Target, ribosome maturation factor RimM from Chitinophagales: MEQDSLIKIGHLNKTFGLKGHIRAFIEPGILSRLKKLEVIFLNKQNNLLPFFTDEADLDPSGHCMLHFEEVKDKTTADGLVRKEIFIDEKYLKKLKPYQRLADFIGFKLSDEKYGELGILENIIELPQHELGQFIYNKKEILFPWIKEIVLRIDKRKKEIRVLLPEGLMDVYL

Starting minibinder, 79 residues: MSEELAEEIKKLFKEIKKLSLDEAFEKIKEILRKFLGDDAPYFIKYMERYMEKLKKEGYKDAKKLLVEEFAILRLRYRR

Predicted structure:
């Protein structure tokens, strides 16, 4: 079962008008990453309830005006004042690492069992995941670029320590 | 309450092969109404819109994805 993917992005402020509009603050760093503001979650007692956004005036300063399908008048909106806003992280652009994976090409690879493996020759970006590539005993070896395998990157020494899965090397050798 | 809901979700996962997508959604609504009372309509609306997206996108495993989303939704109704 997946870990809870809701993150806090801001809070609701004062109501505006008679039709349920609400002023909000959304952190500008989060606001710039929004792909969609389709549904948000608001805390009511024990529950994070989903509310569907049908109007959103998003100012880059973070001071926004929102309206939810479920909130049709001022009285209902007044009950939501100061509530924290949560969103599913799937509606946020993923932060790319500051350093590109290609920057690691040329680094020395080492593994506890095999010792020095050679040099990271390439990174292959596939739609679903990245693969690191190195040459060992004249064979091209591919391994998933994931945190369970890529244990440590020393940028000063230009070294990468990996933990290759048991049997992976045998498939290529 | 959340343990009872979790058990219903586990039961639904076991039965999912025998259900159509619409039947799975009907069971999800039944469970939501049983455990969430006045809050159920919010979650039913969410699940209905999610199911509509799965149908529109043509996902191969729509039933499984629907029930998985329902299981995740439990985390949002635990306090």
């Amino acid at each position: 079962m997946e870990q809870d993917s809701l993150i806090k992005i801001g809070h609701l402020n004062k109501t505006f008008g008679l039709k349920g509009h609400i002023r909000a603050f959304i952190e500008p760093g989060i606001l710039s990453r929004l792909k969609k503001l389709e549904v948000i979650f608001l805390n009511k007692q024990n529950n994070l309830l989903p509310f569907f956004t049908d109007e959103a005036d998003l100012d880059p300063s973070g001071h926004c005006m929102l309206h939810f399908e479920e909130v049709k008048d001022k009285t209902t909106a007044d009950g939501l004042v100061r509530k924290e806003i949560f969103i599913d992280e799937k509606y946020l652009k993923k932060l790319k690492p500051y350093q590109r994976l290609a920057d690691f090409i040329g680094f020395k690879l080492s593994d506890e069992k095999y010792g020095e493996l050679g040099i990271l020759e390439n990174i292959i970006e596939l739609p679903q995941h990245e693969l690191g590539q190195f040459i060992y005993n004249k064979k091209e070896i591919l391994f998933p670029w994931i945190k369970e395998i890529v244990l440590r990157i020393d940028k000063r020494k230009k070294e990468i320590r990996v933990l290759l899965p048991e049997g992976l090397m045998d498939v290529y050798l | 309450m959340s343990e009872e809901l979790a058990e219903e979700i586990k039961k639904l996962f076991k039965e999912i092969k025998k259900l159509s997508l619409d039947e799975a959604f009907e069971k999800i609504k039944e469970i939501l109404r049983k455990f969430l009372g006045d809050d159920a309509p919010y979650f039913i609306k969410y699940m209905e819109r999610y199911m509509e997206k799965l149908k529109k996108e043509g996902y191969k495993d729509a039933k499984k994805l629907l029930v998985e989303e329902f299981a995740i939704l439990r985390l949002r109704y635990r306090r």

The starting site centred on the target's strands. Binder helix 3 laid aromatic side chains across target Val39, Phe41 and Leu49 through Phe52, with salt bridges around the edge, while binder Arg76 reached from helix 4 to target Asp88. All structures and binding effects here were computed and await experimental confirmation.

The first mutant changed binder Phe43 to Met, Tyr46 to Val, Leu73 to Ala and Arg79 to Val. Both rings had rested around target Pro50, whereas binder Leu73 and Arg79 had made little or no contact. Predicted binding was greatly reduced from the starting baseline. No reliable complex emerged, possibly because the smaller side chains covered the hydrophobic patch poorly.

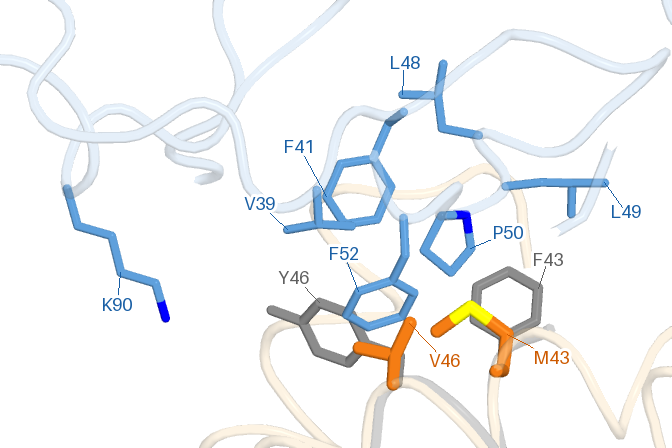
Tyr46 to Val and Phe43 to Met near target Phe41, Leu49 and Pro50, with old side chains gray, new ones orange and target residues blue. In every panel, a dashed line is a polar contact in that particular model; only those that persist from model to model count as bonds in the text.

Lys45 to Ile was paired with Tyr46 to Phe. The lysine had formed salt bridges with target Glu69 and Glu70, and both residues had touched target Phe52. Computed binding went down sharply. The binder could not be placed with confidence, and either the lost charge or the lost hydroxyl may have mattered.

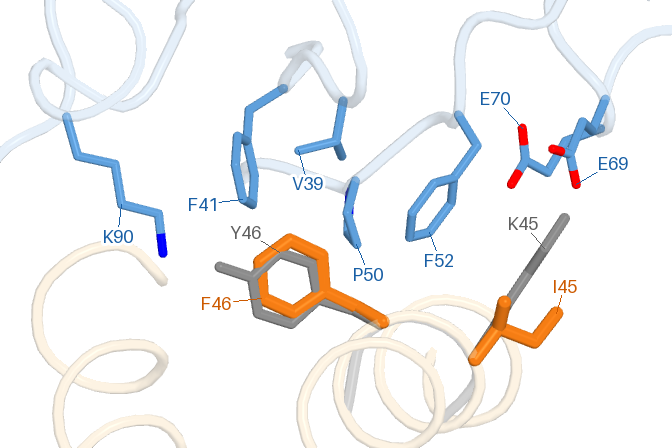
Tyr46 to Phe and Lys45 to Ile near target Phe52, Glu69 and Glu70.

Tyr46 to Trp and Arg76 to Glu enlarged the ring on target Pro50 and reversed the charge facing target Asp88. Predicted binding was reduced. No dependable pose resulted, although repulsion between the acids was a plausible contributor.

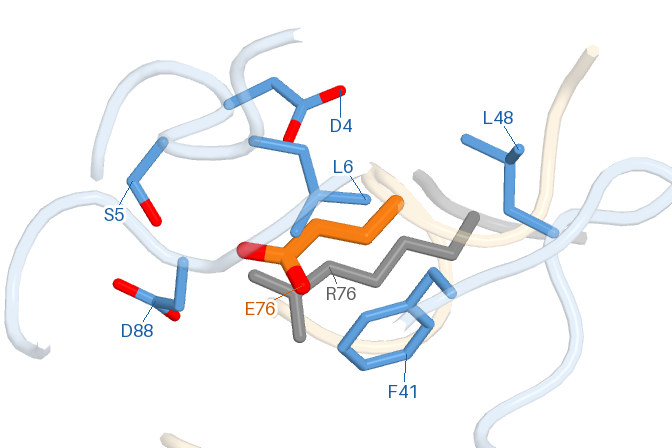
Arg76 to Glu near target Leu6, Phe41 and Asp88.

Lys64 to Leu and Leu75 to Arg altered helix 4, where the lysine had lacked a steady partner and the leucine had grazed target Asp4. Computed binding went up, and this mutant became the baseline. Leu64 packed against target Tyr172, while Arg75 formed a salt bridge with target Glu2 and a hydrogen bond to the backbone of target Glu148. Binder Leu73 also met target Phe41. Added nonpolar and polar contacts could both have helped.

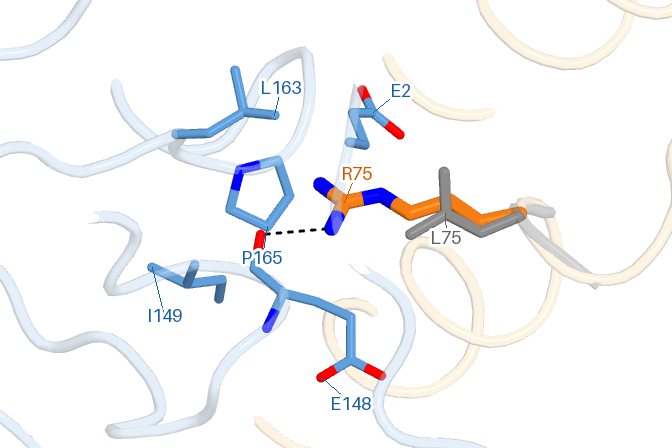
Leu75 to Arg near target Glu2 and Glu148.

Asp61 to Asn, in a loop brushing target Leu142, accompanied Arg75 to Lys, at the contact with target Glu2 and Glu148. Predicted binding was essentially unchanged, and the baseline was kept. Both new residues made only glancing contacts, suggesting that the arginine's particular bonds were dispensable here.

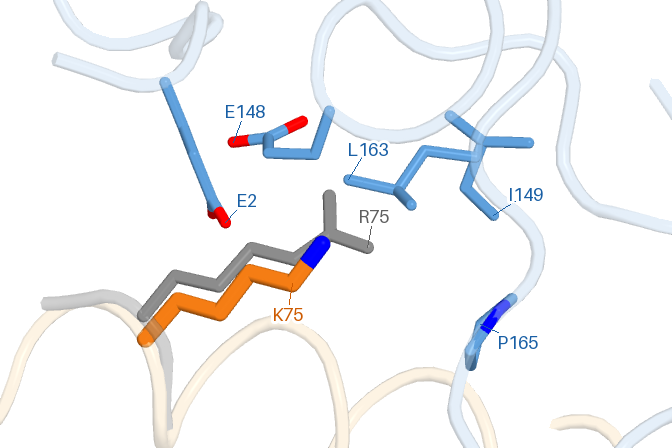
Arg75 to Lys near target Glu2 and Glu148.

Tyr42 to Arg and Tyr46 to Trp replaced rings that had together covered target Leu49 through Phe52. Computed binding went down steeply. No credible complex formed, as in the earlier Trp46 mutant; the patch may have suited neither extra bulk nor a charge.

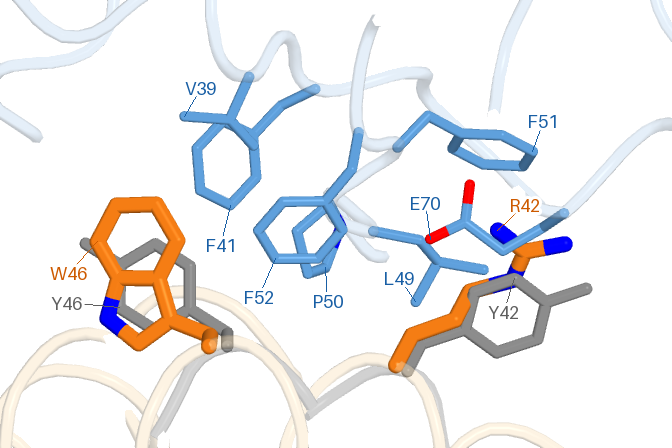
Tyr46 to Trp and Tyr42 to Arg near target Leu49 through Phe52.

Arg75 to Lys was then combined with Arg76 to Lys. Arg75 had engaged target Glu2 and Glu148, and Arg76 had bridged target Asp4, Asp88 and Glu148. Predicted binding was reduced. Lys75 only skimmed target Leu163, and Lys76 kept just target Leu6 and Asp88. Since Lys75 had been tolerated before, position 76 was the likelier cause, as lysine cannot spread hydrogen bonds as widely as arginine.

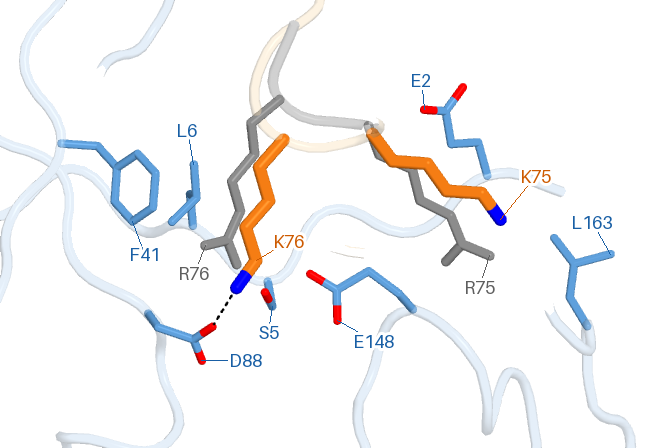
Arg76 to Lys and Arg75 to Lys near target Asp88 and Glu148.

Lys14 to Arg and Arg75 to Ala changed a helix 1 residue lying against target Asp170 and the partner of target Glu2 and Glu148. A large reduction in predicted binding followed. Neither replacement held a steady contact, so either loss could have been responsible.

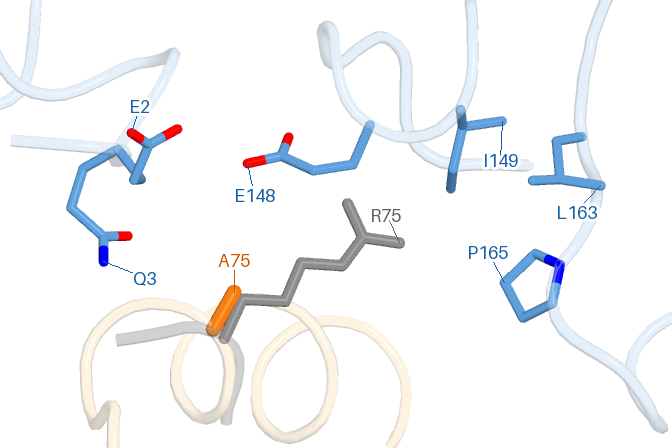
Arg75 to Ala near target Glu2, Glu148 and Leu163.

Another mutant carried Lys17 to Ile, Lys53 to His, Glu57 to Trp and Arg75 to Tyr. The old residues had, respectively, hydrogen-bonded to the backbone of target Val171, paired with target Glu38, grazed target Pro127 and paired with target Glu2. Computed binding went far down. The pose was uncertain, perhaps because several positive charges were withdrawn from an acidic site.

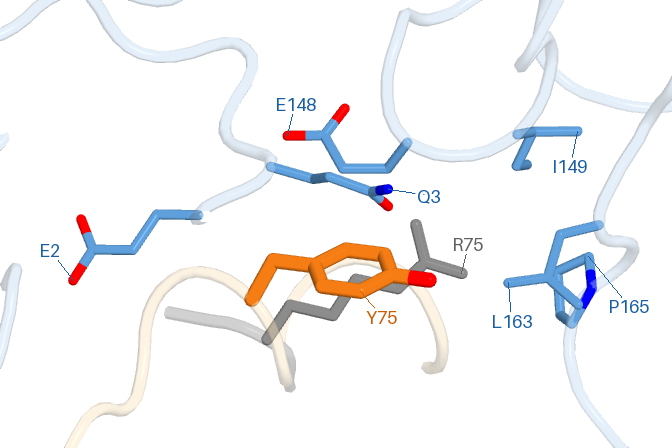
Arg75 to Tyr near target Glu2 and Glu148.

Ala6 to Phe and Tyr77 to Lys replaced a faint contact with target Glu166 and a ring resting on target Asn47. Predicted binding was reduced. Phe6 found no stable partner, Lys77 touched the target only lightly, and binder Arg78 lost its backbone hydrogen bond to target Asn47. The tyrosine may have helped to seat the end of helix 4.

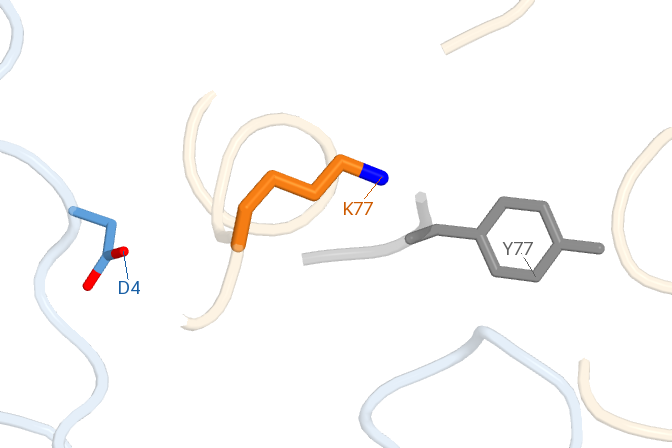
Tyr77 to Lys near target Asp4.

Tyr42 to Lys came with Glu68 to Pro. The tyrosine had covered target Leu49 through Phe51, and the glutamate had lain against target Pro144 and Leu168. Computed binding went down markedly. No trustworthy pose remained, consistent with loss of the ring, disruption of helix 4 by proline, or both.

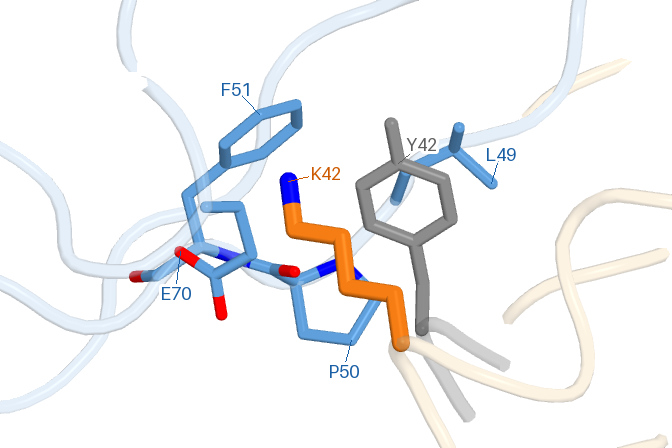
Tyr42 to Lys near target Leu49, Pro50, Phe51 and Glu70.

Ala71 to Ser and Arg78 to His followed. The alanine had brushed target Pro165, while the arginine had made a salt bridge with target Asp4 and a backbone hydrogen bond to target Asn47. Predicted binding was improved, and both edits entered the baseline. Ser71 stayed marginal and His78 had no lasting contact, so their own contacts did not explain the gain. It may have come from rearrangement nearby, as binder Arg75, Tyr77 and Arg79 picked up target Leu163, Leu49 and Asp4, respectively.

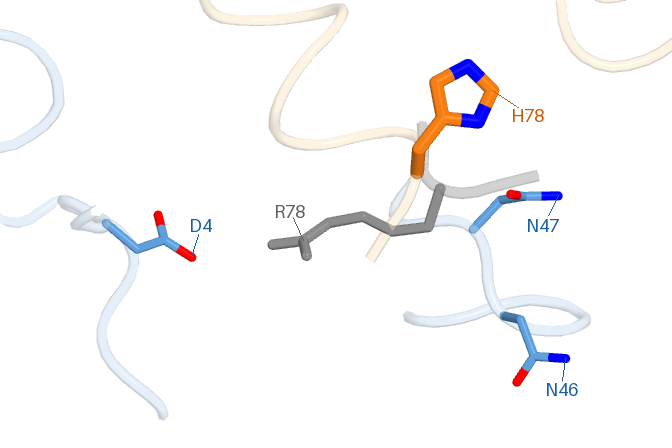
Arg78 to His near target Asp4, Asn46 and Asn47.

Lys10 to Arg, Leu64 to Ile, Arg75 to Leu and Arg76 to Lys were made together. Lys10 had touched target Gly167, Leu64 had skimmed target Tyr172, and both arginines had engaged target Glu148. Predicted binding was strongly reduced. Arg10 paired with target Glu166 and Ile64 met target Val171 and Tyr172, but Leu75 lost the hydrogen bond to the target backbone, and Lys76 sat near the like charge of target Lys90. Losing the arginines probably outweighed the gains.

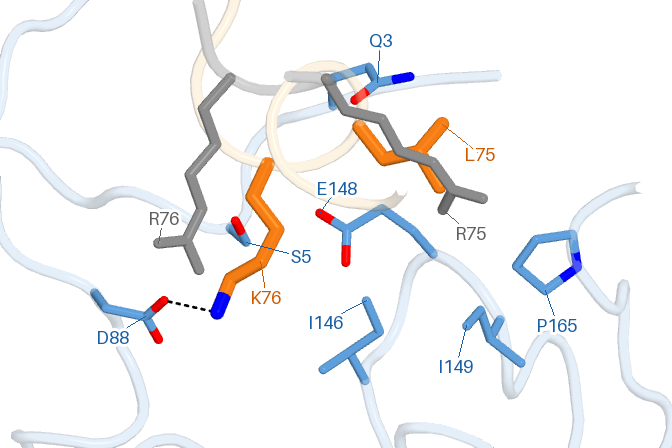
Arg76 to Lys and Arg75 to Leu near target Asp88 and Glu148.

Phe13 to Tyr and Glu68 to Met altered a ring nestled against target Pro165 through Leu168 and Val171, and a side chain on target Pro144. Computed binding went down substantially. Tyr13 kept most contacts but lost target Glu166, while Met68 added target Leu168. These small shifts did not account for the drop, though burying a hydroxyl could have been costly.

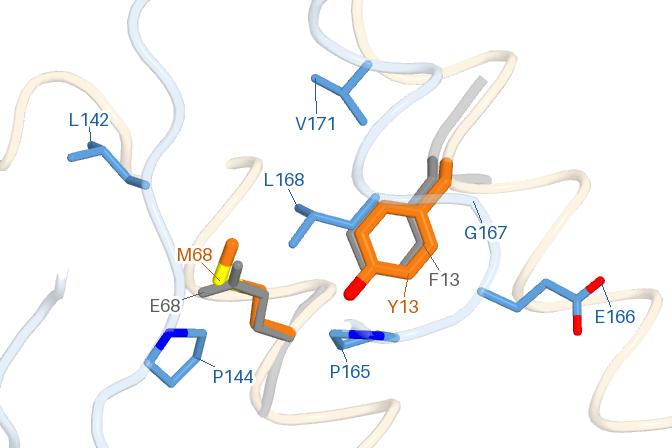
Phe13 to Tyr and Glu68 to Met near target Pro144, Pro165 and Leu168.

The next mutant combined Lys10 to Arg, Lys14 to Gly, Lys45 to Phe and Arg76 to Val. The old residues had contacted target Gly167, Asp170, Glu69 and Asp88, respectively. Predicted binding was greatly reduced. No reliable pose was found, plausibly because salt bridges were removed from both helix 3 and helix 4.

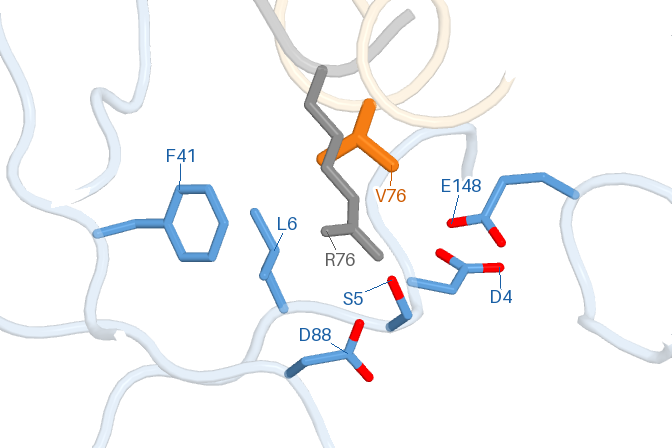
Arg76 to Val near target Leu6, Asp88 and Glu148.

Phe35 to His, Phe43 to Leu, Asp61 to Asn and Glu68 to Met came next. Glu68 had rested on target Pro144 and Phe43 on target Leu49 and Pro50; Asp61 had grazed target Leu142, and Phe35 had lacked a steady partner. Computed binding went up, making this mutant the baseline. Met68 reached target Pro144 and Leu168, Leu43 loosened its contact, and His35 and Asn61 remained peripheral. Binder Tyr77 gained hydrogen bonds to target Asn47 and Leu48. Methionine plausibly suited its nonpolar neighbours better than glutamate, although no edit was isolated. Its presence here pointed to Tyr13 as the likelier liability in the earlier Met68 mutant.

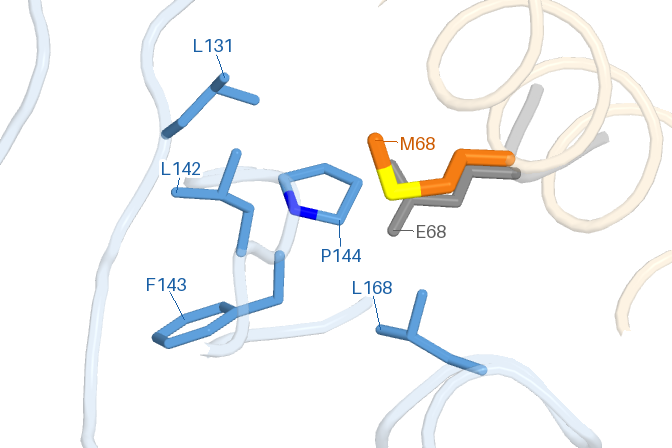
Glu68 to Met near target Pro144 and Leu168.

Phe13 to His, Lys45 to Asn, Arg49 to Asn and Tyr59 to Leu were introduced together. Phe13 had lain along target Pro165 through Leu168, both basic residues had paired with target Glu69, and Tyr59 had covered target Leu126 and His129. Computed binding went down sharply. The binder shifted, with His13 making only light contact and Leu59 moving to target Leu142. Asn45 and Asn49 hydrogen-bonded to target Glu70 and Gln128, probably poor substitutes for the salt bridges.

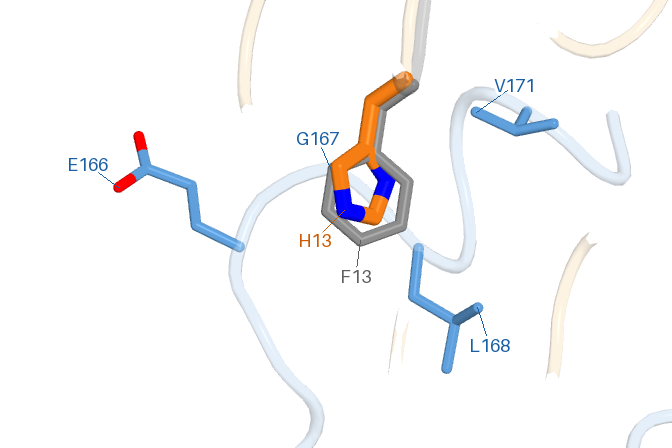
Phe13 to His near target Glu166, Gly167, Leu168 and Val171.

The best design carried His35, Leu43, Asn61, Leu64, Met68, Ser71, Arg75 and His78, and its predicted binding was greatly improved over the start, with a confidently modelled interface.

Final minibinder: MSEELAEEIKKLFKEIKKLSLDEAFEKIKEILRKHLGDDAPYLIKYMERYMEKLKKEGYKNAKLLLVMEFSILRRRYHR

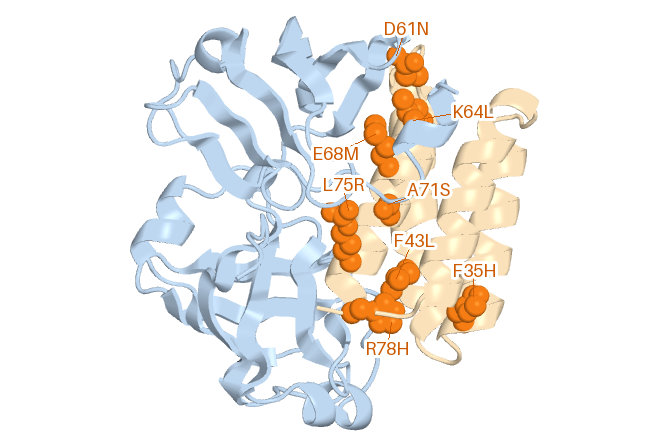
The final complex, with the target pale blue, the binder pale orange and side chains differing from the start as orange spheres.

The predictions favored a binder spanning both the target's strands around Pro50 and its C-terminal region. On the binder, this meant tyrosines at 42 and 46 over the hydrophobic patch, basic residues at 45, 49 and 53 facing target glutamates, and phenylalanine at 13 against target Pro165 and Leu168. Helix 4 fared best with nonpolar residues at 64 and 68, a long basic side chain at 75, arginine at 76 between target Asp88 and Glu148, and tyrosine at 77. The predictions disfavored replacing those tyrosines or Arg76, a more polar ring at 13, neutral residues at 45 or 75, and proline at 68, although each of these preferences was inferred from mutants with several edits.